A nanobody against a YbaB/EbfC family protein

The target was a YbaB/EbfC family nucleoid-associated protein from Streptosporangiaceae.

Target sequence: MFGFDLDPGDIREQDVDRAAEQAGRLEALLAEQEERLAGIVGTGTGDRVQVKASAAVDGRVLEVVLGPQAAREGSHVLAEEILLAVRRAQDDTRRQAEALLSAAVQEAVPGLDLAALDEQLNRPG

Starting nanobody: QLQLVESGGGLVQAGGSMRLSCAASRNLAFVIAGWHRQAPGKQRELVAKILLGGIYYADSVKGRFTISRDNTKNTVYLQMNSLKVEDTAVYYCAAIFLGLVATYWGQGTQVTVSS

Modelled complex:
């Protein structure tokens, strides 16, 4: 069977040594991205009323903006919409961070198939 | 030899908190790391994973569990808050390292939540 999960026992010690060196280089690359990652601002909106939220990459809510008719369906709807907008803003920060890091990894390690490895980890072992 | 070593398990009251650690024995980069758990009589299930740029949680633990990585210690953590009796299981760390395609597994650590 070609090209799938290898057992750890099939991995040579020199391959581990090379992987450790590669890890050091990747860590340096990721450190270079730190300022760009810290500058990420995610945004999200509500569905039913005019609510917009923004969040920092660490999950802090930076701003919530209400449109002129945001409360037209009552305060409980507005509260639900604010929470939805905030969640979407936080999700957006994760999406932006994933894209930035994925691009950096692809530049440094062309051909890394993250989707295949993601599926590999899902398996119970 | 490359190994994953889990620690931090034990007995805790419902509503309590616990932190699990999973340390690689070599200085390697996690491409993906995660936690599975196996409750008595059940199949092993994915609980959380962290990959370059993303984090996933099973629905049953969202908002209560947080996965994180400490780059300087080659360690992945699972912070478990608001624990419930149904969180009782053996928790297994799993990881795939940059430059190695095999999935490495820890030995498992027991978490017991009493009511």
């Amino acid at each position: 069977m070609f090209g799938f999960d290898l057992d750890p026992g099939d991995i040579r010690e020199q391959d581990v040594d090379r992987a450790a060196e590669q890890a050091g280089r990747l860590e340096a690359l990721l450190a270079e991205q730190e300022e760009r990652l810290a500058g990420i601002v995610g945004t999200g909106t509500g569905d039913r009323v005019q609510v917009k939220a923004s969040a920092a990459v660490d999950g802090r809510v930076l701003e919530v903006v209400l449109g002129p008719q945001a409360a037209r369906e009552g305060s409980h709807v507005l509260a639900e919409e604010i929470l939805l907008a905030v969640r979407r803003a936080q999700d957006d920060t994760r999406r932006q961070a994933e894209a930035l890091l994925s691009a950096a990894v692809q530049e440094a390690v062309p051909g890394l198939d993250l989707a295949a490895l993601d599926e590999q980890l899902n398996r119970p072992g | 030899q490359l190994q994953l070593v889990e620690s931090g398990g034990g007995l805790v009251q419902a509503g309590g908190s616990m932190r699990l650690s999973c340390a690689a024995s070599r200085n390697l980069a996690f491409v993906i790391a995660g936690w599975h758990r196996q409750a008595p009589g059940k199949q092993r299930e994915l609980v959380a994973k962290i990959l370059l740029g993303g984090i996933y949680y099973a629905d049953s633990v969202k908002g209560r569990f947080t996965i994180s990585r400490d780059n300087t210690k080659n360690t992945v953590y699972l912070q478990m808050n608001s624990l419930k009796v149904e969180d009782t299981a053996v928790y297994y760390c799993a990881a795939i390292f940059l430059g190695l395609v095999a999935t490495y597994w820890g030995q498992g650590t027991q978490v017991t939540v009493s009511s």

The site was largely helical, drawing on target residues between E13 and L37 and between E98 and N122, along with loop residues near both ends of the chain. It mixed hydrophobic side chains, such as target V16, L26, L117 and L121, with acidic ones, such as D17 and D118. Numbering is sequential along each chain and follows no antibody scheme.

All complexes here were modeled, and all binding outcomes were predicted from them rather than measured. Each mutant was made from and compared with the template, meaning the best design so far, initially the starting nanobody. Replacements were always in the binder.

1. A29->R + V31->P + L98->K. In CDR1, A29 rested on target A23 and V31 grazed target L114 and L117, while L98 in CDR3 lay against target Q22, L26 and V109. The predicted effect was strongly negative, and no reliable complex emerged. Long cations in nonpolar contacts or a proline distorting CDR1 could each have been responsible.

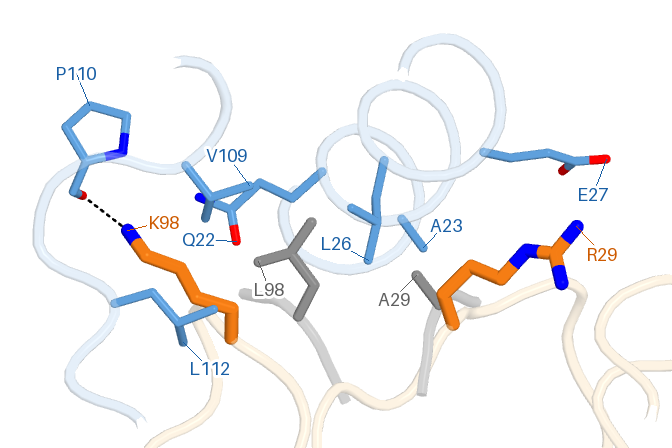
L98->K and A29->R near target Q22, A23, L26 and V109, with old side chains gray, new ones orange and target residues blue. Only one of the repeated predictions is pictured each time, with dashes for its possible hydrogen bonds; the text follows the consensus of the predictions, so the two can differ.

2. G53->K + G99->D. G53 in CDR2 just reached target E98, and G99 in CDR3 brushed target A19 and Q22. This mutant was expected to be a much weaker binder and could not be placed with confidence. Position 99 may have needed glycine's small size or flexibility, but neither replacement was tested alone.

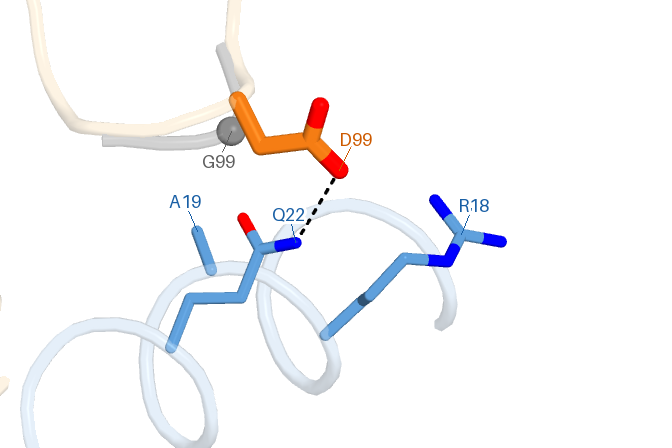
G99->D beside target R18, A19 and Q22.

3. L28->I + I55->R. L28 in CDR1 covered target A19 and A20, whereas I55 in CDR2 had no consistent partner. The predicted effect was neutral, and the template was kept. I28 met the same alanines and R55 stayed out of the interface, which probably explained the indifference.

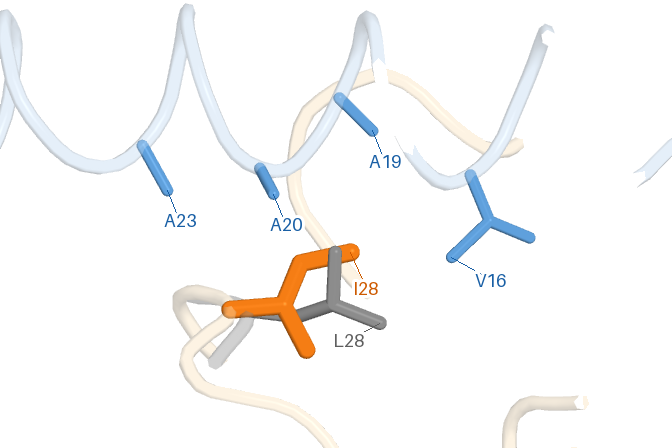
L28->I beside target V16, A19, A20 and A23.

4. R26->H + L52->F. R26 in CDR1 formed salt bridges with target E13 and D17 and leaned on target V16; L52 in CDR2 touched target V105. Predicted binding was essentially unchanged, so neither replacement was retained. H26 held only target V16, F52 added target L26, and CDR3 lost contacts with target I11 and V16. Extra aromatic packing may have offset the missing salt bridges, or both changes may have mattered little.

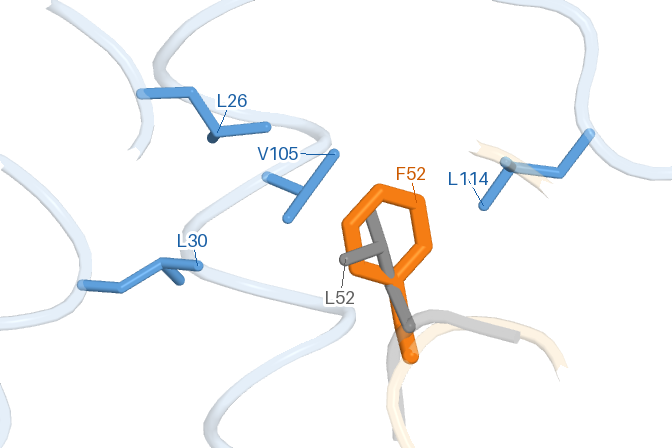
L52->F among target L26, L30, V105 and L114.

5. A29->D. The alanine sat against target A23, in a short turn between helices. The predicted effect was positive, and this mutant became the template. D29 nestled against target A23, G24 and L26 and hydrogen-bonded to the backbone of target G24, R25 and L26. Backbone amides at the start of a helix suit a carboxylate, so this capping arrangement probably outweighed binder L98 losing target Q22 and V109.

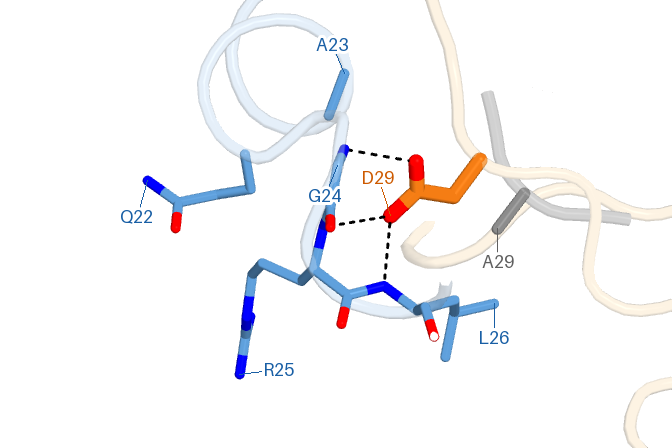
A29->D beside target A23, G24, R25 and L26.

6. I55->D + I96->L + L98->F. I55 had no regular contact; in CDR3, I96 lay on target L117, Q120 and L121, and L98 on target L26 and L112. A weaker binder was expected. D55 remained free, L96 kept the same partners, and F98 traded target L112 for V109. The contacts offered no clear explanation, although the reshaped hydrophobic side chains may have fitted less well.

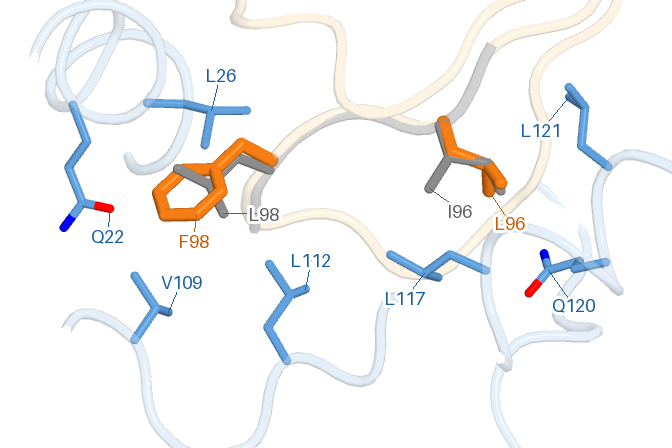
L98->F and I96->L near target L26, V109, L112, L117 and L121.

7. V101->Y + Y104->N. In CDR3, V101 touched target L6 and made a backbone hydrogen bond to target Q120, while Y104 rested on target P8. The predicted effect was negligible, and the template stood. Y101 kept the hydrogen bond but lay against target L112 and L117, and N104 only skimmed target P8 and I11. Packing gained at one position may have balanced that lost at the other.

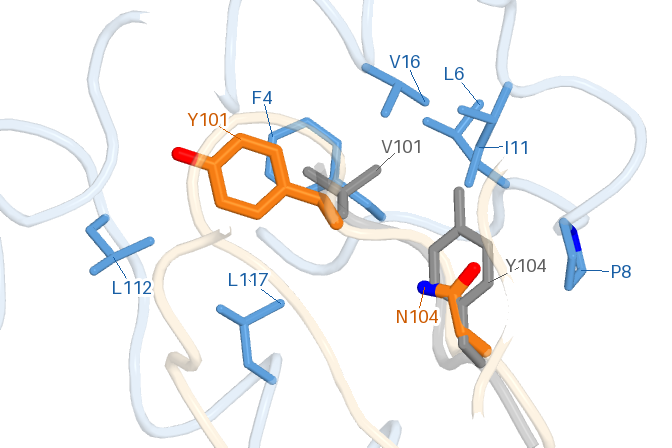
V101->Y and Y104->N near target L6, P8, L112 and L117.

8. L100->Y + A102->L. These CDR3 residues faced the target's N-terminal region, L100 meeting its D15, V16 and A19, and A102 its L6, P8 and I11. The mutant was expected to bind far more weakly. No dependable binding mode was found, perhaps because at least one of the larger side chains lacked room.

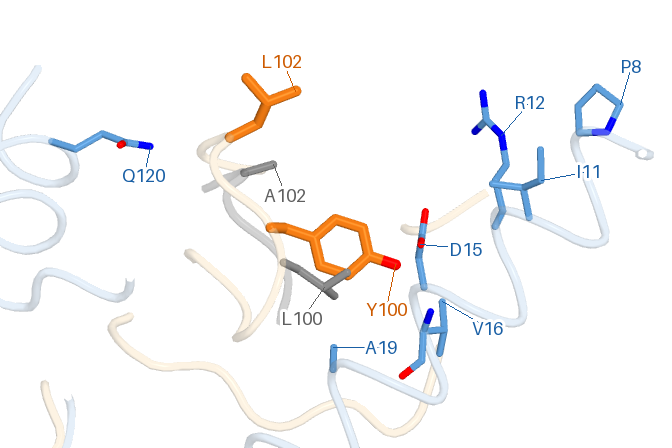
L100->Y and A102->L near target P8, I11, D15, V16 and A19.

9. L100->A. This shortened the leucine lying across target D15, V16 and A19. The predicted effect was large and negative, with no well-defined complex. As a lone replacement, it showed that L100 mattered, most likely because a methyl group could not cover the same helical surface.

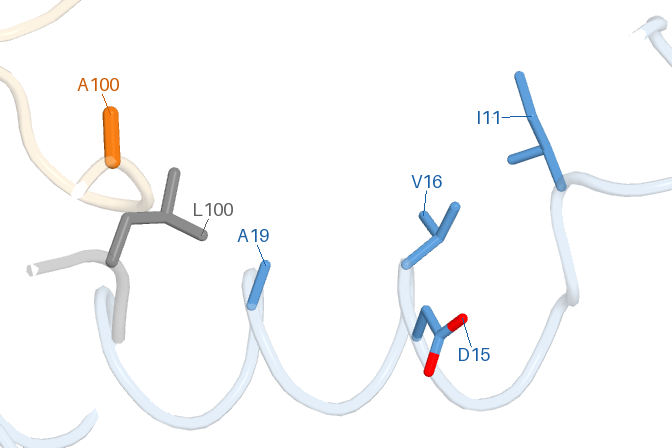
L100->A beside target I11, D15, V16 and A19.

10. L28->V + G53->R. L28 contacted target A19 and A20, and G53 lay at the fringe of target E98 and L101. The mutant was expected to be a stronger binder, and both replacements were carried forward. V28 retained the alanine contacts, while R53 formed a salt bridge with target E27 and stretched over target L30 and L101. Elsewhere, binder N27 reached target A23 and framework N71 hydrogen-bonded to target E27, though binder I32 lost target L117. Arginine's charge and long stem made it the likelier contributor, but it was not tested separately.

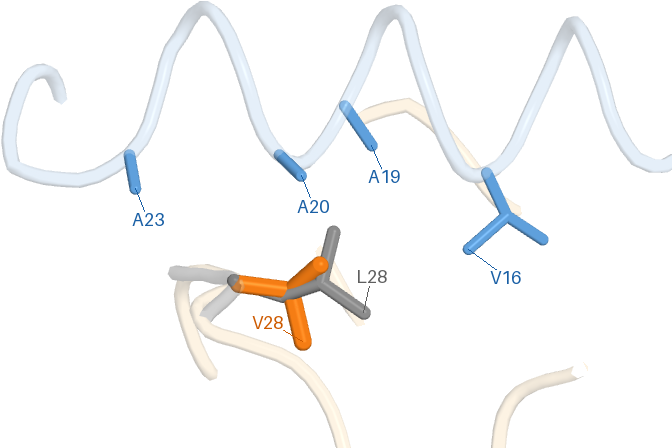
L28->V beside target V16, A19, A20 and A23.

11. V101->N. The valine touched target L6, with a backbone hydrogen bond to target Q120. No appreciable change in binding was predicted, and the template remained. N101 still met target L6 but lacked the hydrogen bond, suggesting that neither this bond nor a hydrophobic side chain was essential here.

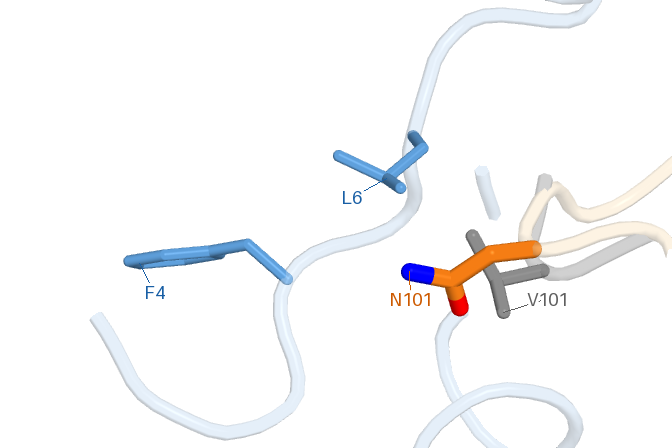
V101->N beside target F4 and L6.

12. R26->L + N27->R + L51->N. R26 paired with target E13 and D17 and touched target V16, N27 lay on target A23, and L51 in CDR2 met target D118. The predicted effect was sharply negative, leaving the binder's placement uncertain. Lost salt bridges seemed an incomplete explanation, since mutant 4 had tolerated their removal; any of the new side chains could have contributed.

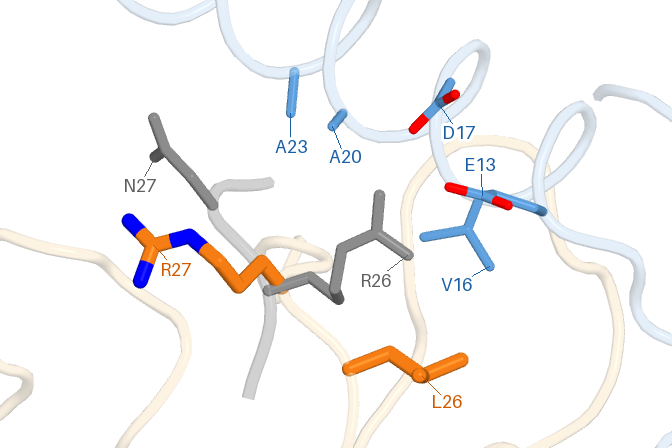
R26->L and N27->R near target E13, V16, D17 and A23.

13. L52->S + A94->W + A102->Y. L52 now sat among target L26, L30, L101 and V105. In CDR3, A94 grazed target L121, and A102 fitted against target L6, D7, P8 and I11. A far weaker binder was expected, and no convincing complex formed in the model. Serine may have left a hydrophobic patch uncovered, while either aromatic ring could have crowded its neighbors.

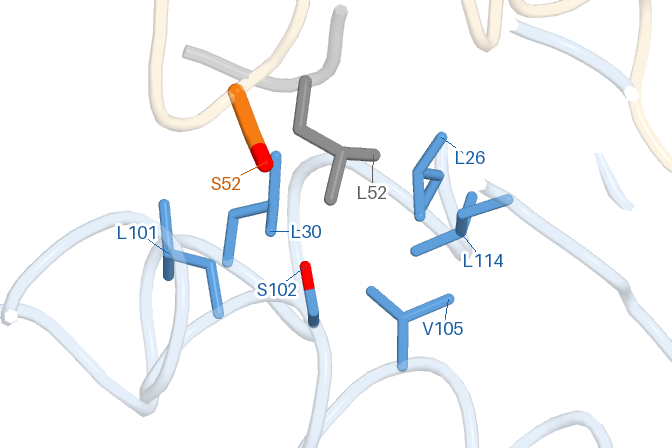
L52->S, with the mutant laid onto the template's pose, among target L26, L30, L101 and V105.

14. A33->I + R53->L + Y104->Q. A33 in CDR1 brushed target L121, R53 engaged target E27, L30 and L101, and Y104 covered target P8. The predicted effect was negative. I33 remained marginal, L53 kept only target L101, and Q104 scarcely reached target I11. Binder L52 also lost target L101 and V105. A looser CDR2, deprived of the R53 salt bridge, was one plausible cause.

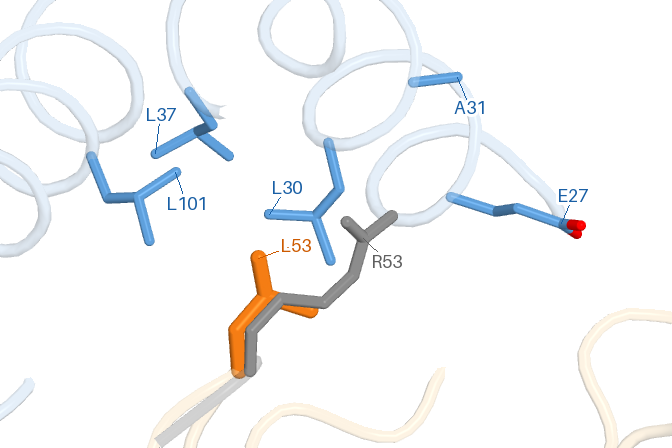
R53->L near target E27, L30 and L101.

15. V31->I + L51->F + L52->W. V31 lightly touched target L26, L114 and L117, L51 met target D118, and L52 occupied the patch of target L26, L30, L101 and V105. This mutant was expected to be a much weaker binder. I31 settled on target L117 and W52 added target L29, but F51 hardly reached target D118, and binder N71 lost its bond to target E27. The contacts did not readily explain so large a drop; the combined bulk may have strained the fit.

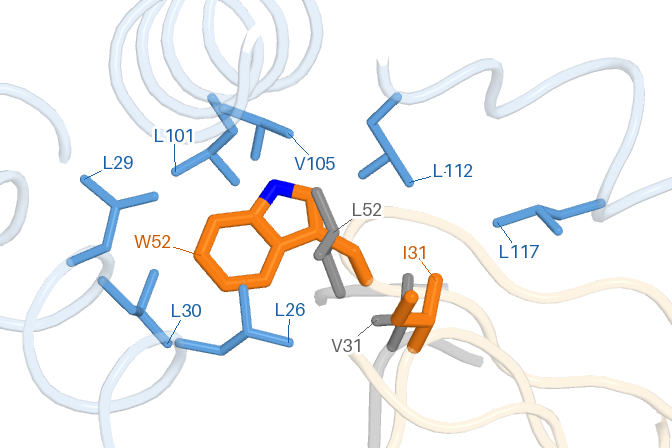
L52->W and V31->I near target L26, L29, L30, V105 and L117.

16. I96->V. The isoleucine bore on target L117, Q120 and L121. The predicted effect of removing a single carbon was strongly negative. V96 no longer reached target L117, and CDR1 lost contacts with target A19 and A23 and a hydrogen bond to target G24. New contacts, including binder I32 with target L117 and binder R53 with target E34, did not compensate. Isoleucine's reach and shape probably helped seat the whole binder.

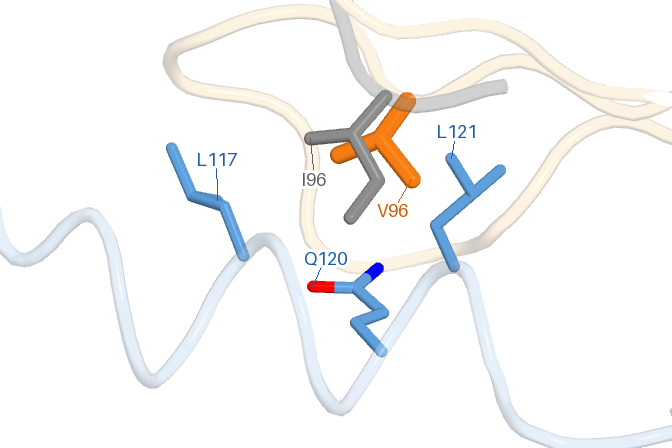
I96->V beside target L117, Q120 and L121.

17. L51->K + L52->F + T103->V. L51 lay against target D118, L52 against target L26, L30, L101 and V105, and T103 in CDR3 hydrogen-bonded to target Q120. A stronger binder was expected, and this mutant became the template. K51 formed salt bridges with target E98 and D118, and F52 contacted target L30, L101, S102, V105 and L114. V103 lay on target L117, Q120 and L121 and made a main-chain hydrogen bond with target L6, while framework R44 lost target P124. Each new side chain seemed to suit its acidic or hydrophobic surroundings, though their contributions could not be separated.

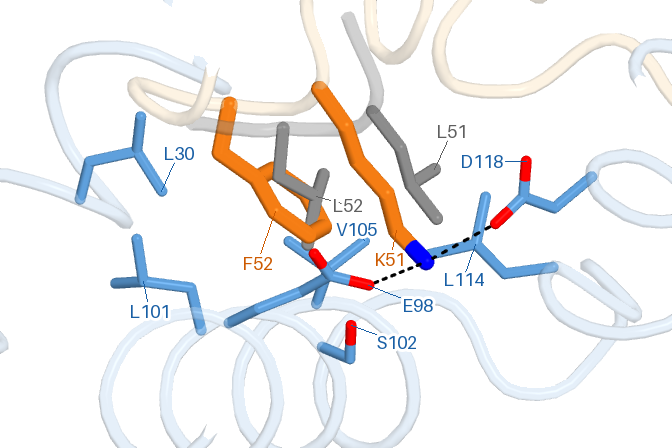
L52->F and L51->K near target L30, E98, L101, V105, L114 and D118.

18. K51->W. The lysine bridged target E98 and D118. The predicted effect was heavily negative, and the complex could not be modeled reliably. A bulky neutral ring could not replace those salt bridges and probably fitted poorly between the carboxylates. Since leucine had been tolerated here, size likely mattered as well as charge.

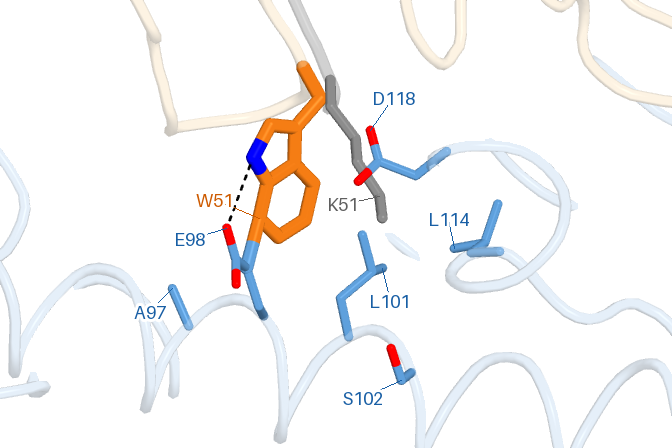
K51->W near target E98, L101, L114 and D118.

The best design was mutant 17, which was expected to be a far stronger binder than the starting nanobody. It carried L28->V + A29->D + L51->K + L52->F + G53->R + T103->V.

Final sequence: QLQLVESGGGLVQAGGSMRLSCAASRNVDFVIAGWHRQAPGKQRELVAKIKFRGIYYADSVKGRFTISRDNTKNTVYLQMNSLKVEDTAVYYCAAIFLGLVAVYWGQGTQVTVSS

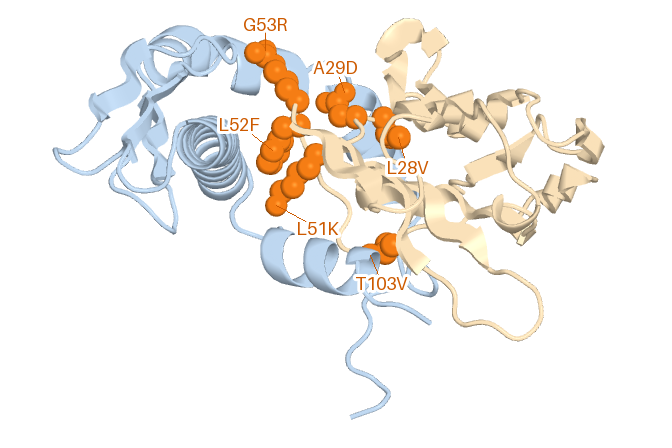
The whole final complex, with the target pale blue, the binder pale orange and side chains that differ from the start as orange spheres.

Against this target, the predictions favored closely fitted hydrophobic side chains combined with well-placed charges. Single replacements gave the clearest preferences: aspartate at binder position 29 for the backbone of target G24 to L26, isoleucine at 96 for target L117 and L121, leucine at 100 for target V16 and A19, and lysine over tryptophan at 51, between target E98 and D118.

Combined replacements lent more tentative support to phenylalanine at binder position 52 on the patch around target L30 and V105, valine at 103 against target L117 and L121, and arginine at 53 facing target E27 or, as in the final model, E34. Binder R26 and K49 supplied further salt bridges to the acidic surface, while position 28 accepted several aliphatic residues and position 101 tolerated quite different ones.

The predictions disfavored shortening binder I96 or L100 and placing tryptophan at 51. With less certainty, because those replacements came in groups, they also argued against phenylalanine at 51, serine or tryptophan at 52, charges at 98 or 99, and bulky side chains in place of A94 or A102.